The target is a Cyanovirin-N domain-containing protein from Magnaporthales.

Target sequence: MLPKPTAVLPLLLCLAAAAPQPATLLRRSYTRSCDGCALSDTHYLHCYCWSAGGRRVETEIDLDWCVTNSGGELAPKANGAFSKSCSHERWDEGTTNVLVAYCGDGRGGARDSKLDLNDFVHNSNGILSCHGIAGVEGRVPGGPNCPHPHTTC

Starting binder: MTAAELLAEMYEAIRDAKDMTAAEIEKHIKKFEREAAKLGGMTSREEKIFKAYLQNLRVLAAEK

The predicted pose of the binder on its target:
Amino acid sequence: MLPKPTAVLPLLLCLAAAAPQPATLLRRSYTRSCDGCALSDTHYLHCYCWSAGGRRVETEIDLDWCVTNSGGELAPKANGAFSKSCSHERWDEGTTNVLVAYCGDGRGGARDSKLDLNDFVHNSNGILSCHGIAGVEGRVPGGPNCPHPHTTC
Amino acid sequence: MTAAELLAEMYEAIRDAKDMTAAEIEKHIKKFEREAAKLGGMTSREEKIFKAYLQNLRVLAAEK
């Protein structure tokens, strides 16, 4: 006796509903769950990000913890400190996730370079992170947007 | 020293870690743990940042 198709179809549909999610959801790429993102003081990424508990969290990370200048090209690297050899940090026109900077090439020249931060910056439970390095809730203490060691931001 | 001053010093150590060996970073970690133990207290937010900054230094030391 053949099994009825209806019983098998509901189980298969449940399994199909567990089909792979878009890569951005699986990686928790920050742009899908953060908003209000800005470059603060040139190399600080400041956003409001949703936590797993459903709270909208103010968060900031120093992109010098996330990005390097490799011979005039921006690239992902833990503690790469790109801002030491790059200037004019801004968003690529029409984006809030593509970093553009004018970067020295180590040979006396310089060029503009672009890097999509969404490829390696994550929202980790409301906190921006990269390469296993965590930003903070609020502003980075000791950074230019919280420079007063005697006050909390 | 205040908690805010401690956190600012830790931030500077994270920034400077690219020029340090793993052993130098670990020495800073131990110093920061001692300084935190001397504080009369940190706010909840300060404690979270302190723990995050320590973990960031440990990640950076492990990558050396």

All structures and binding outcomes here are computational predictions, and none has been measured.

The first mutant changed binder alanine 4 to arginine and tyrosine 11 to arginine, with a strongly negative predicted effect. In helix 1, Ala4 had rested against target Pro149 and His150, while Tyr11 had hydrogen-bonded to target Tyr44 and Asp62 and lain against Trp65, Val140, Gly142 and Gly143. The mutant could not be placed reliably, so the starting binder remained the working design.

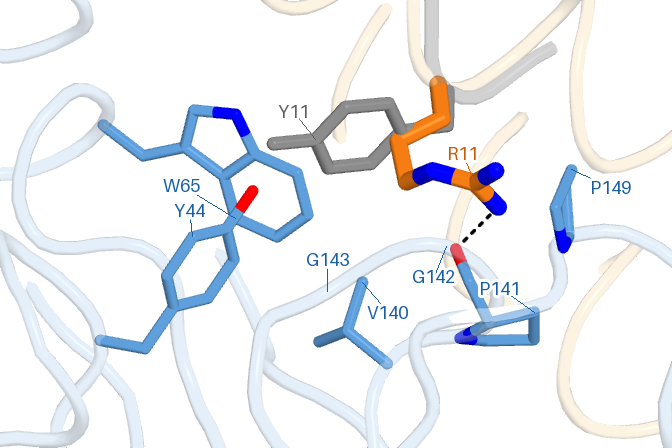
Tyrosine 11 to arginine near target Tyr44, Trp65 and Val140, with the old side chain gray, the new one orange and target residues blue. Each close-up shows one of several predicted models, with close polar atoms joined by dashes; the text counts only contacts that most of the models share.

Pairing tyrosine 11 to arginine with asparagine 56 to arginine also had a strongly negative predicted effect. Asn56, in helix 3, had touched target Ile133 and hydrogen-bonded to the backbone of Ala134. No dependable complex emerged, and either edit could have removed an anchor.

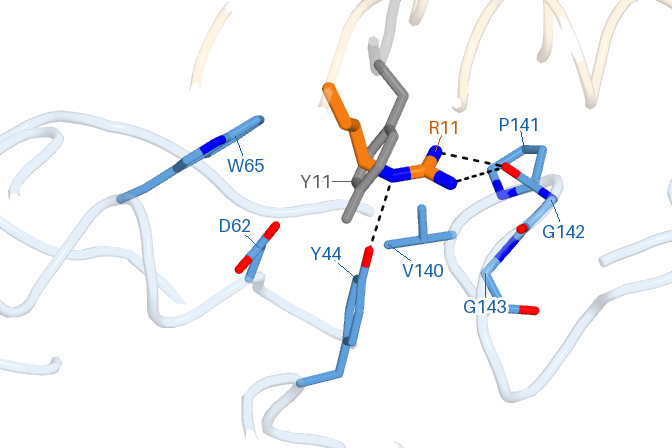
Tyrosine 11 to arginine beside target Tyr44, Asp62 and Trp65.

For lysine 18 to glycine alone, the predicted effect was negative. This loop lysine had leaned on target Ala81 and Lys84, whereas glycine only grazed Asn79. The lost packing, including Ala4's contact with target His150, may have outweighed relief from two neighboring positive charges and new contacts at target Thr151 and Thr152.

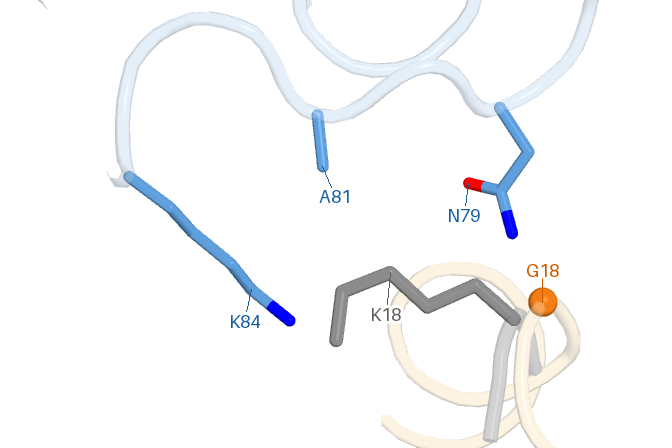
Lysine 18 to glycine near target Asn79, Ala81 and Lys84.

Tyrosine 11 to alanine with valine 59 to glutamine gave a sharply negative predicted effect. Val59, in helix 3, had only skimmed target His131, Gly132 and Ile133. The mutant's position was uncertain, but losing the well-connected tyrosine seemed the likelier cause.

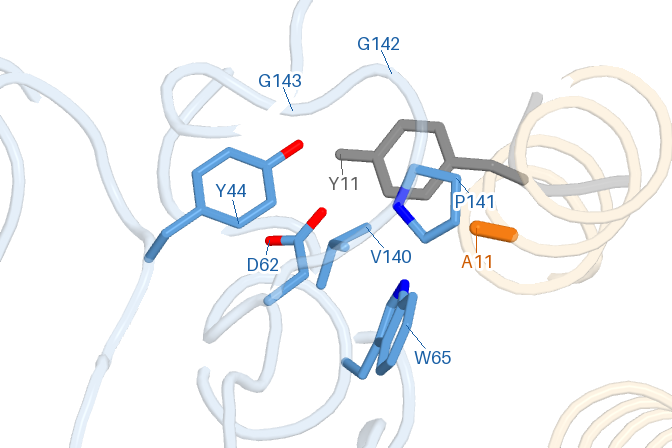
Tyrosine 11 to alanine beside target Tyr44, Asp62 and Trp65.

The next mutant combined alanine 4 to serine, leucine 7 to glycine and leucine 60 to valine, and its predicted effect was strongly negative. Leu7 had brushed target Pro141, and Leu60 had rested on Asn79 and Ile133. No trustworthy arrangement was found. Glycine may have weakened helix 1, and valine may have shortened helix 3's reach.

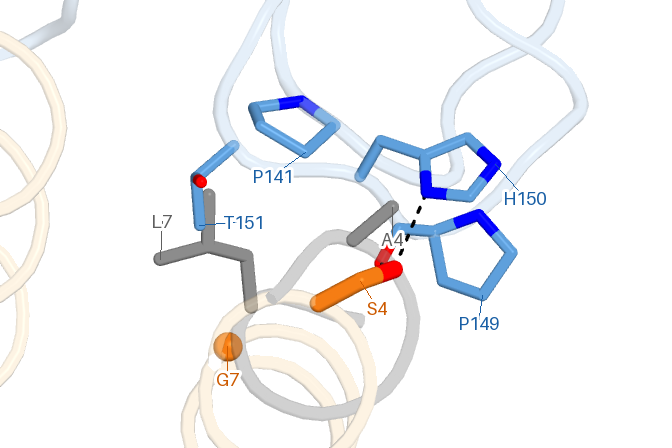
Alanine 4 to serine and leucine 7 to glycine near target Pro141, Pro149 and His150.

With tyrosine 11 to methionine, lysine 18 to glutamate and glutamate 46 to alanine, the predicted effect was again heavily negative. Glu46, in helix 3, had touched target Thr152. Glutamate at 18 might have attracted target Lys84, but methionine lacks tyrosine's ring and hydroxyl, and no reliable complex showed what each edit did.

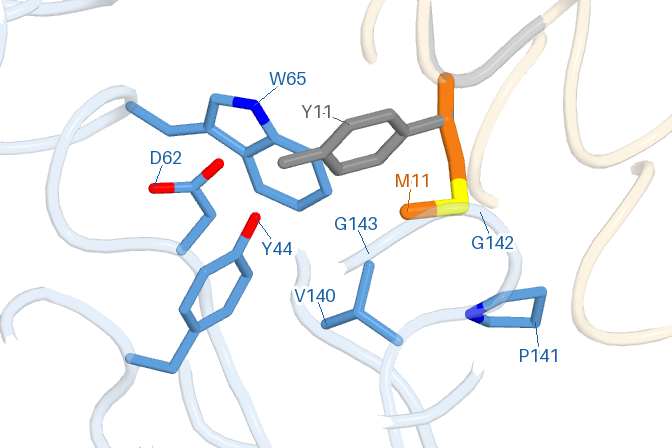
Tyrosine 11 to methionine, laid onto the earlier design's pose, beside target Tyr44, Asp62 and Trp65.

Lysine 18 to proline plus isoleucine 49 to threonine had a strongly negative predicted effect. Ile49, in helix 3, had sat against target Val136 and Pro141. The mutant's placement was unresolved, although proline's rigid backbone could have distorted the binder's loop.

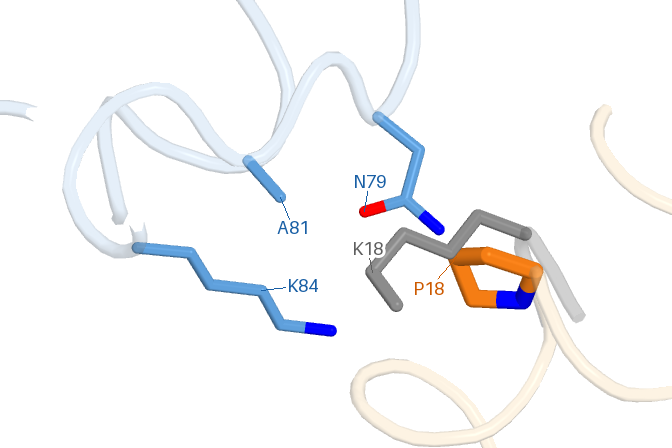
Lysine 18 to proline near target Asn79, Ala81 and Lys84.

Changing tyrosine 11 to asparagine and isoleucine 14 to valine produced a large negative predicted effect. Ile14, in helix 1, had lain against target Trp65 and made a backbone hydrogen bond to Asn79. No credible complex formed, perhaps because both edits withdrew bulk from Trp65.

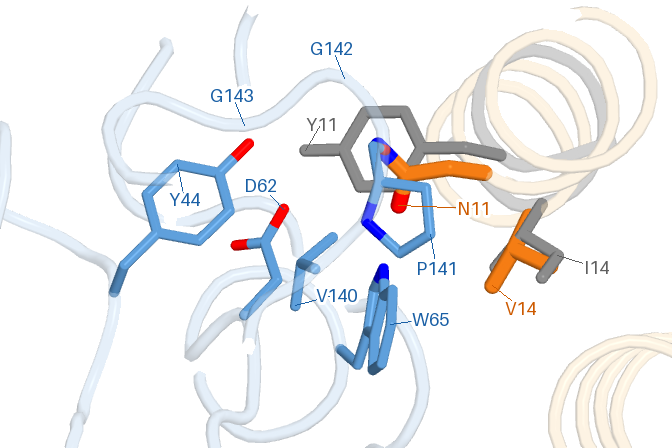
Tyrosine 11 to asparagine and isoleucine 14 to valine near target Tyr44, Asp62 and Trp65.

Tyrosine 11 to phenylalanine was then tried alone, and the predicted effect was strongly negative. Phenylalanine keeps the ring and lacks only the hydroxyl, yet the binder could no longer be positioned with confidence. This suggested that the hydrogen bonds to target Tyr44 and Asp62 were central, and that ring packing alone was insufficient.

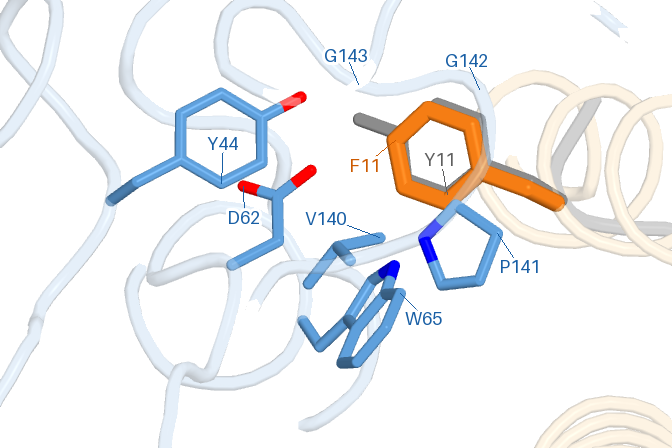
Tyrosine 11 to phenylalanine beside target Tyr44, Asp62 and Trp65.

Combining tyrosine 11 to phenylalanine with leucine 60 to lysine likewise gave a strongly negative predicted effect. Lysine put a charge where leucine had met target Ile133, and the placement stayed uncertain. Since phenylalanine alone had done comparable harm, this said little about position 60.

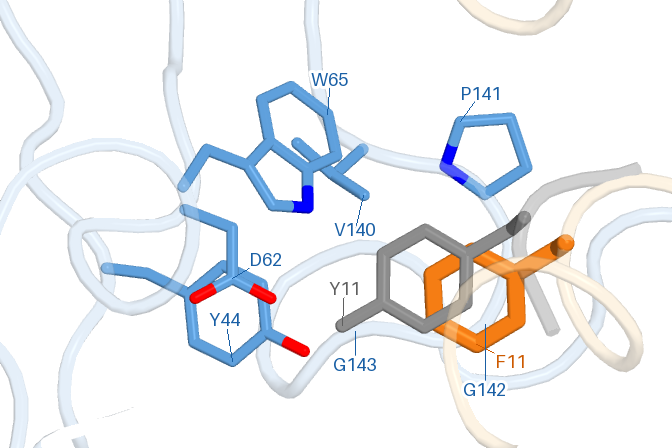
Tyrosine 11 to phenylalanine near target Tyr44, Asp62 and Val140.

A mutant carrying lysine 18 to glycine, arginine 45 to leucine and isoleucine 49 to threonine had a positive predicted effect. In helix 3, Arg45 had hydrogen-bonded to the backbone of target Glu137 and Arg139, whereas leucine nestled against Glu137 and Thr152. Thr49 only brushed target Val136, and Gly18 only brushed Asn79. Binder Lys48 gained a salt bridge to target Glu137, though it also neared the like charge of Arg55, and Tyr11 settled against Asp62. Because Gly18 alone had been unfavorable, the gain probably involved the helix 3 edits, though neither was isolated. All three were carried into the new working design.

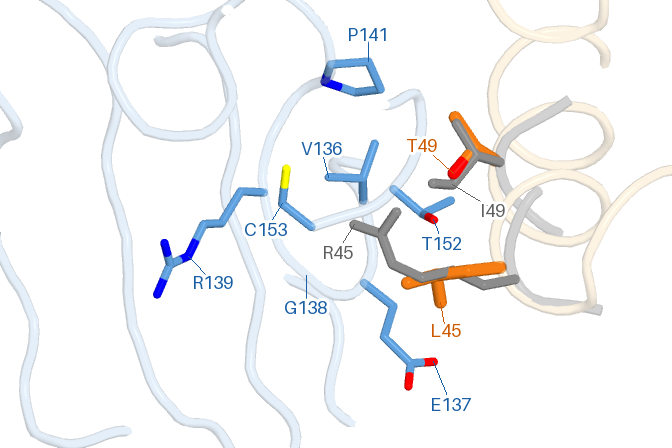
Arginine 45 to leucine and isoleucine 49 to threonine near target Val136, Glu137, Pro141 and Thr152.

On that background, alanine 4 to tyrosine with tyrosine 11 to isoleucine had a severely negative predicted effect. Ala4 had been touching target Thr151, and Tyr11 hydrogen-bonding to Asp62. No reliable complex remained, and isoleucine's inability to make that bond may have been enough to explain it.

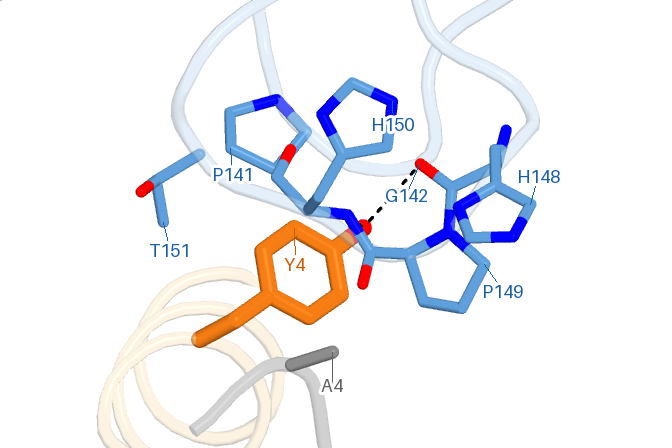
Alanine 4 to tyrosine near target Pro149, His150 and Thr151.

For alanine 4 to arginine with leucine 45 to asparagine, the predicted effect was strongly negative. Arg4 met target Pro149 and Cys153 in place of Thr151, while Asn45 hydrogen-bonded to Glu137 but left Thr152. Despite some added packing along helix 1, the Lys48 salt bridge and Ile14's backbone bond to target Asn79 disappeared. The new contacts apparently could not repay those losses.

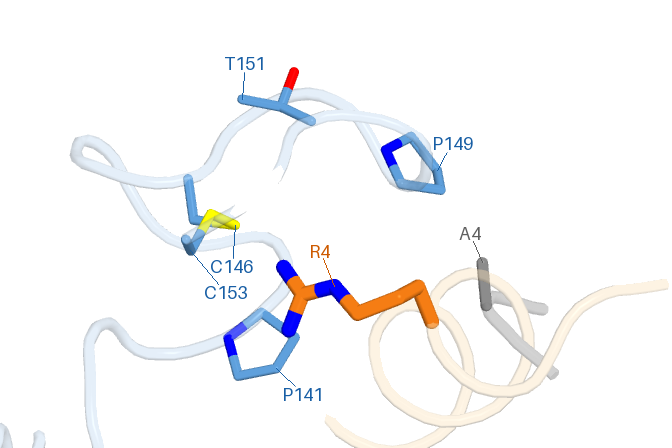
Alanine 4 to arginine near target Pro149, Thr151 and Cys153.

Alanine 4 to leucine together with leucine 39 to isoleucine yielded a positive predicted effect. Leu4 kept the contact with target Thr151 and also reached His150, and binder Lys48 no longer sat near target Arg55. Position 39, in a loop, made no lasting target contact before or after. Broader nonpolar packing at 4 was thus the likelier, though unproven, explanation. Both edits joined the working design.

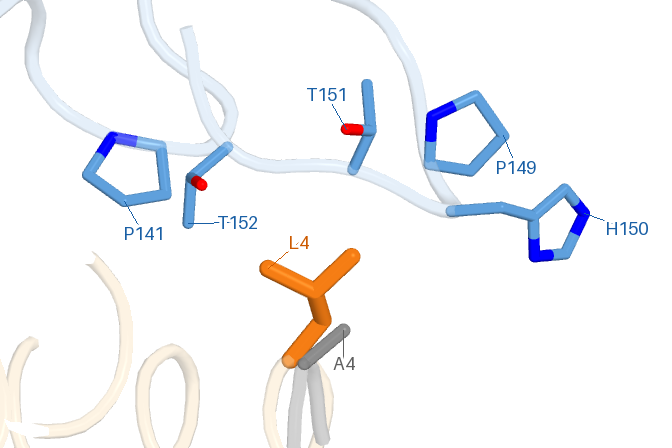
Alanine 4 to leucine near target Pro149, His150 and Thr151.

When leucine 4 to valine accompanied tyrosine 11 to aspartate, the predicted effect was strongly negative. Val4 retained target His150 and Thr151 and added Pro149. Asp11, however, gave up the tyrosine's hydrogen bonds and packing and put a negative charge beside target Asp62, probably the main cost. Binder Val59 also lost its contact with target Gly132.

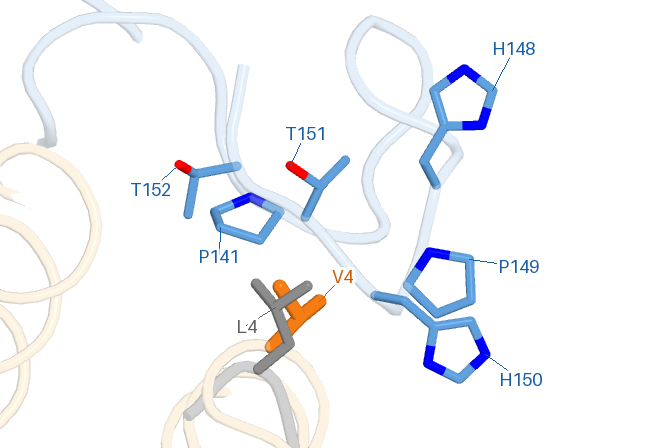
Leucine 4 to valine near target Pro149, His150 and Thr151.

The single edit glutamate 63 to methionine had a positive predicted effect. Near the end of helix 3, glutamate had scarcely reached target Ala78 and His131, whereas methionine settled onto Ala78. A flexible nonpolar side chain plausibly suited that methyl group better than a carboxylate did, even though binder Leu60 left target Ile133. Met63 was kept in the working design.

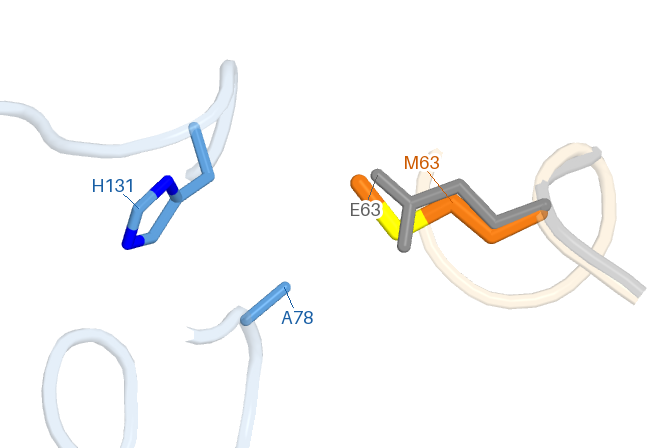
Glutamate 63 to methionine near target Ala78 and His131.

Tyrosine 11 to alanine with valine 59 to threonine had a strongly negative predicted effect. Ala11 made no bonds to target Tyr44 or Asp62 and only grazed Trp65, Val140 and Pro141. Thr59 loosened the contact with target Gly132, and binder Leu45 left Thr152. Helix 1 gained contacts at target Pro141 and Pro149, but these apparently could not replace the tyrosine.

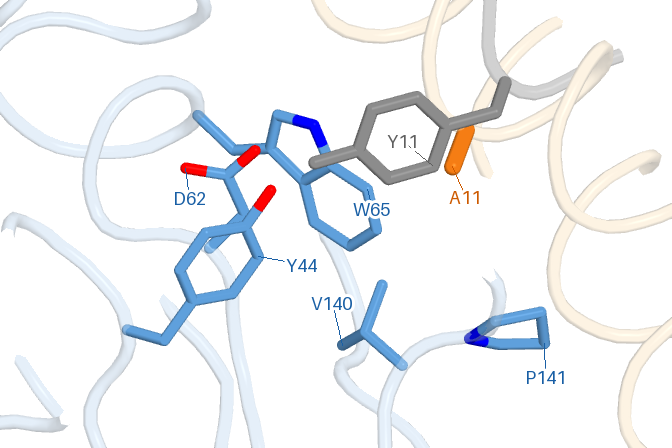
Tyrosine 11 to alanine beside target Tyr44, Asp62, Trp65 and Val140.

The best design overall was therefore the one carrying Leu4, Gly18, Ile39, Leu45, Thr49 and Met63. Its interface was modelled with confidence, and its predicted binding was far better than the starting binder's.

Final binder: MTALELLAEMYEAIRDAGDMTAAEIEKHIKKFEREAAKIGGMTSLEEKTFKAYLQNLRVLAAMK

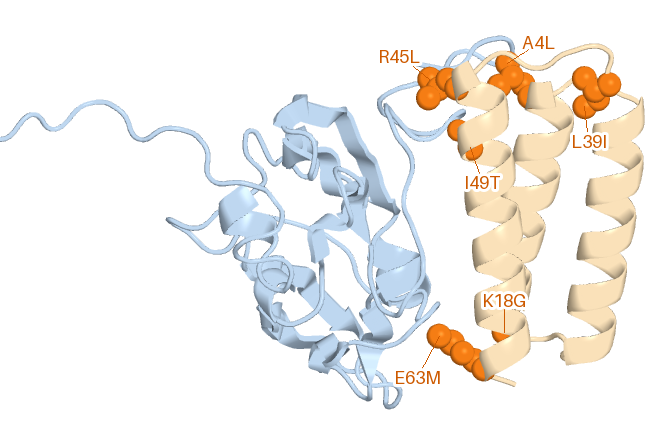
The final complex, with the target pale blue, the binder pale orange and side chains that differ from the start as orange spheres.

Above all, the predictions favored tyrosine at binder position 11, with its hydroxyl bonded to target Tyr44 and Asp62 and its ring against Trp65 and Val140. Binder Ile14 and Tyr53 also covered Trp65, and Asn56 bonded to the backbone of target Ala134, though none was tested alone. Around this core, the predictions favored methionine at 63 against target Ala78 and, within combined edits, leucine at 4 against His150 and Thr151 and leucine at 45 against Glu137, Thr152 and Cys153. Binder Lys48 supplied a positive partner for Glu137, while Thr49 and Val59 met target Pro141 and Gly132. The predictions weighed against every replacement tried for Tyr11, even phenylalanine, against glycine at 18 on its own, and, less certainly, against proline at 18 and the pairing of arginine at 4 with asparagine at 45.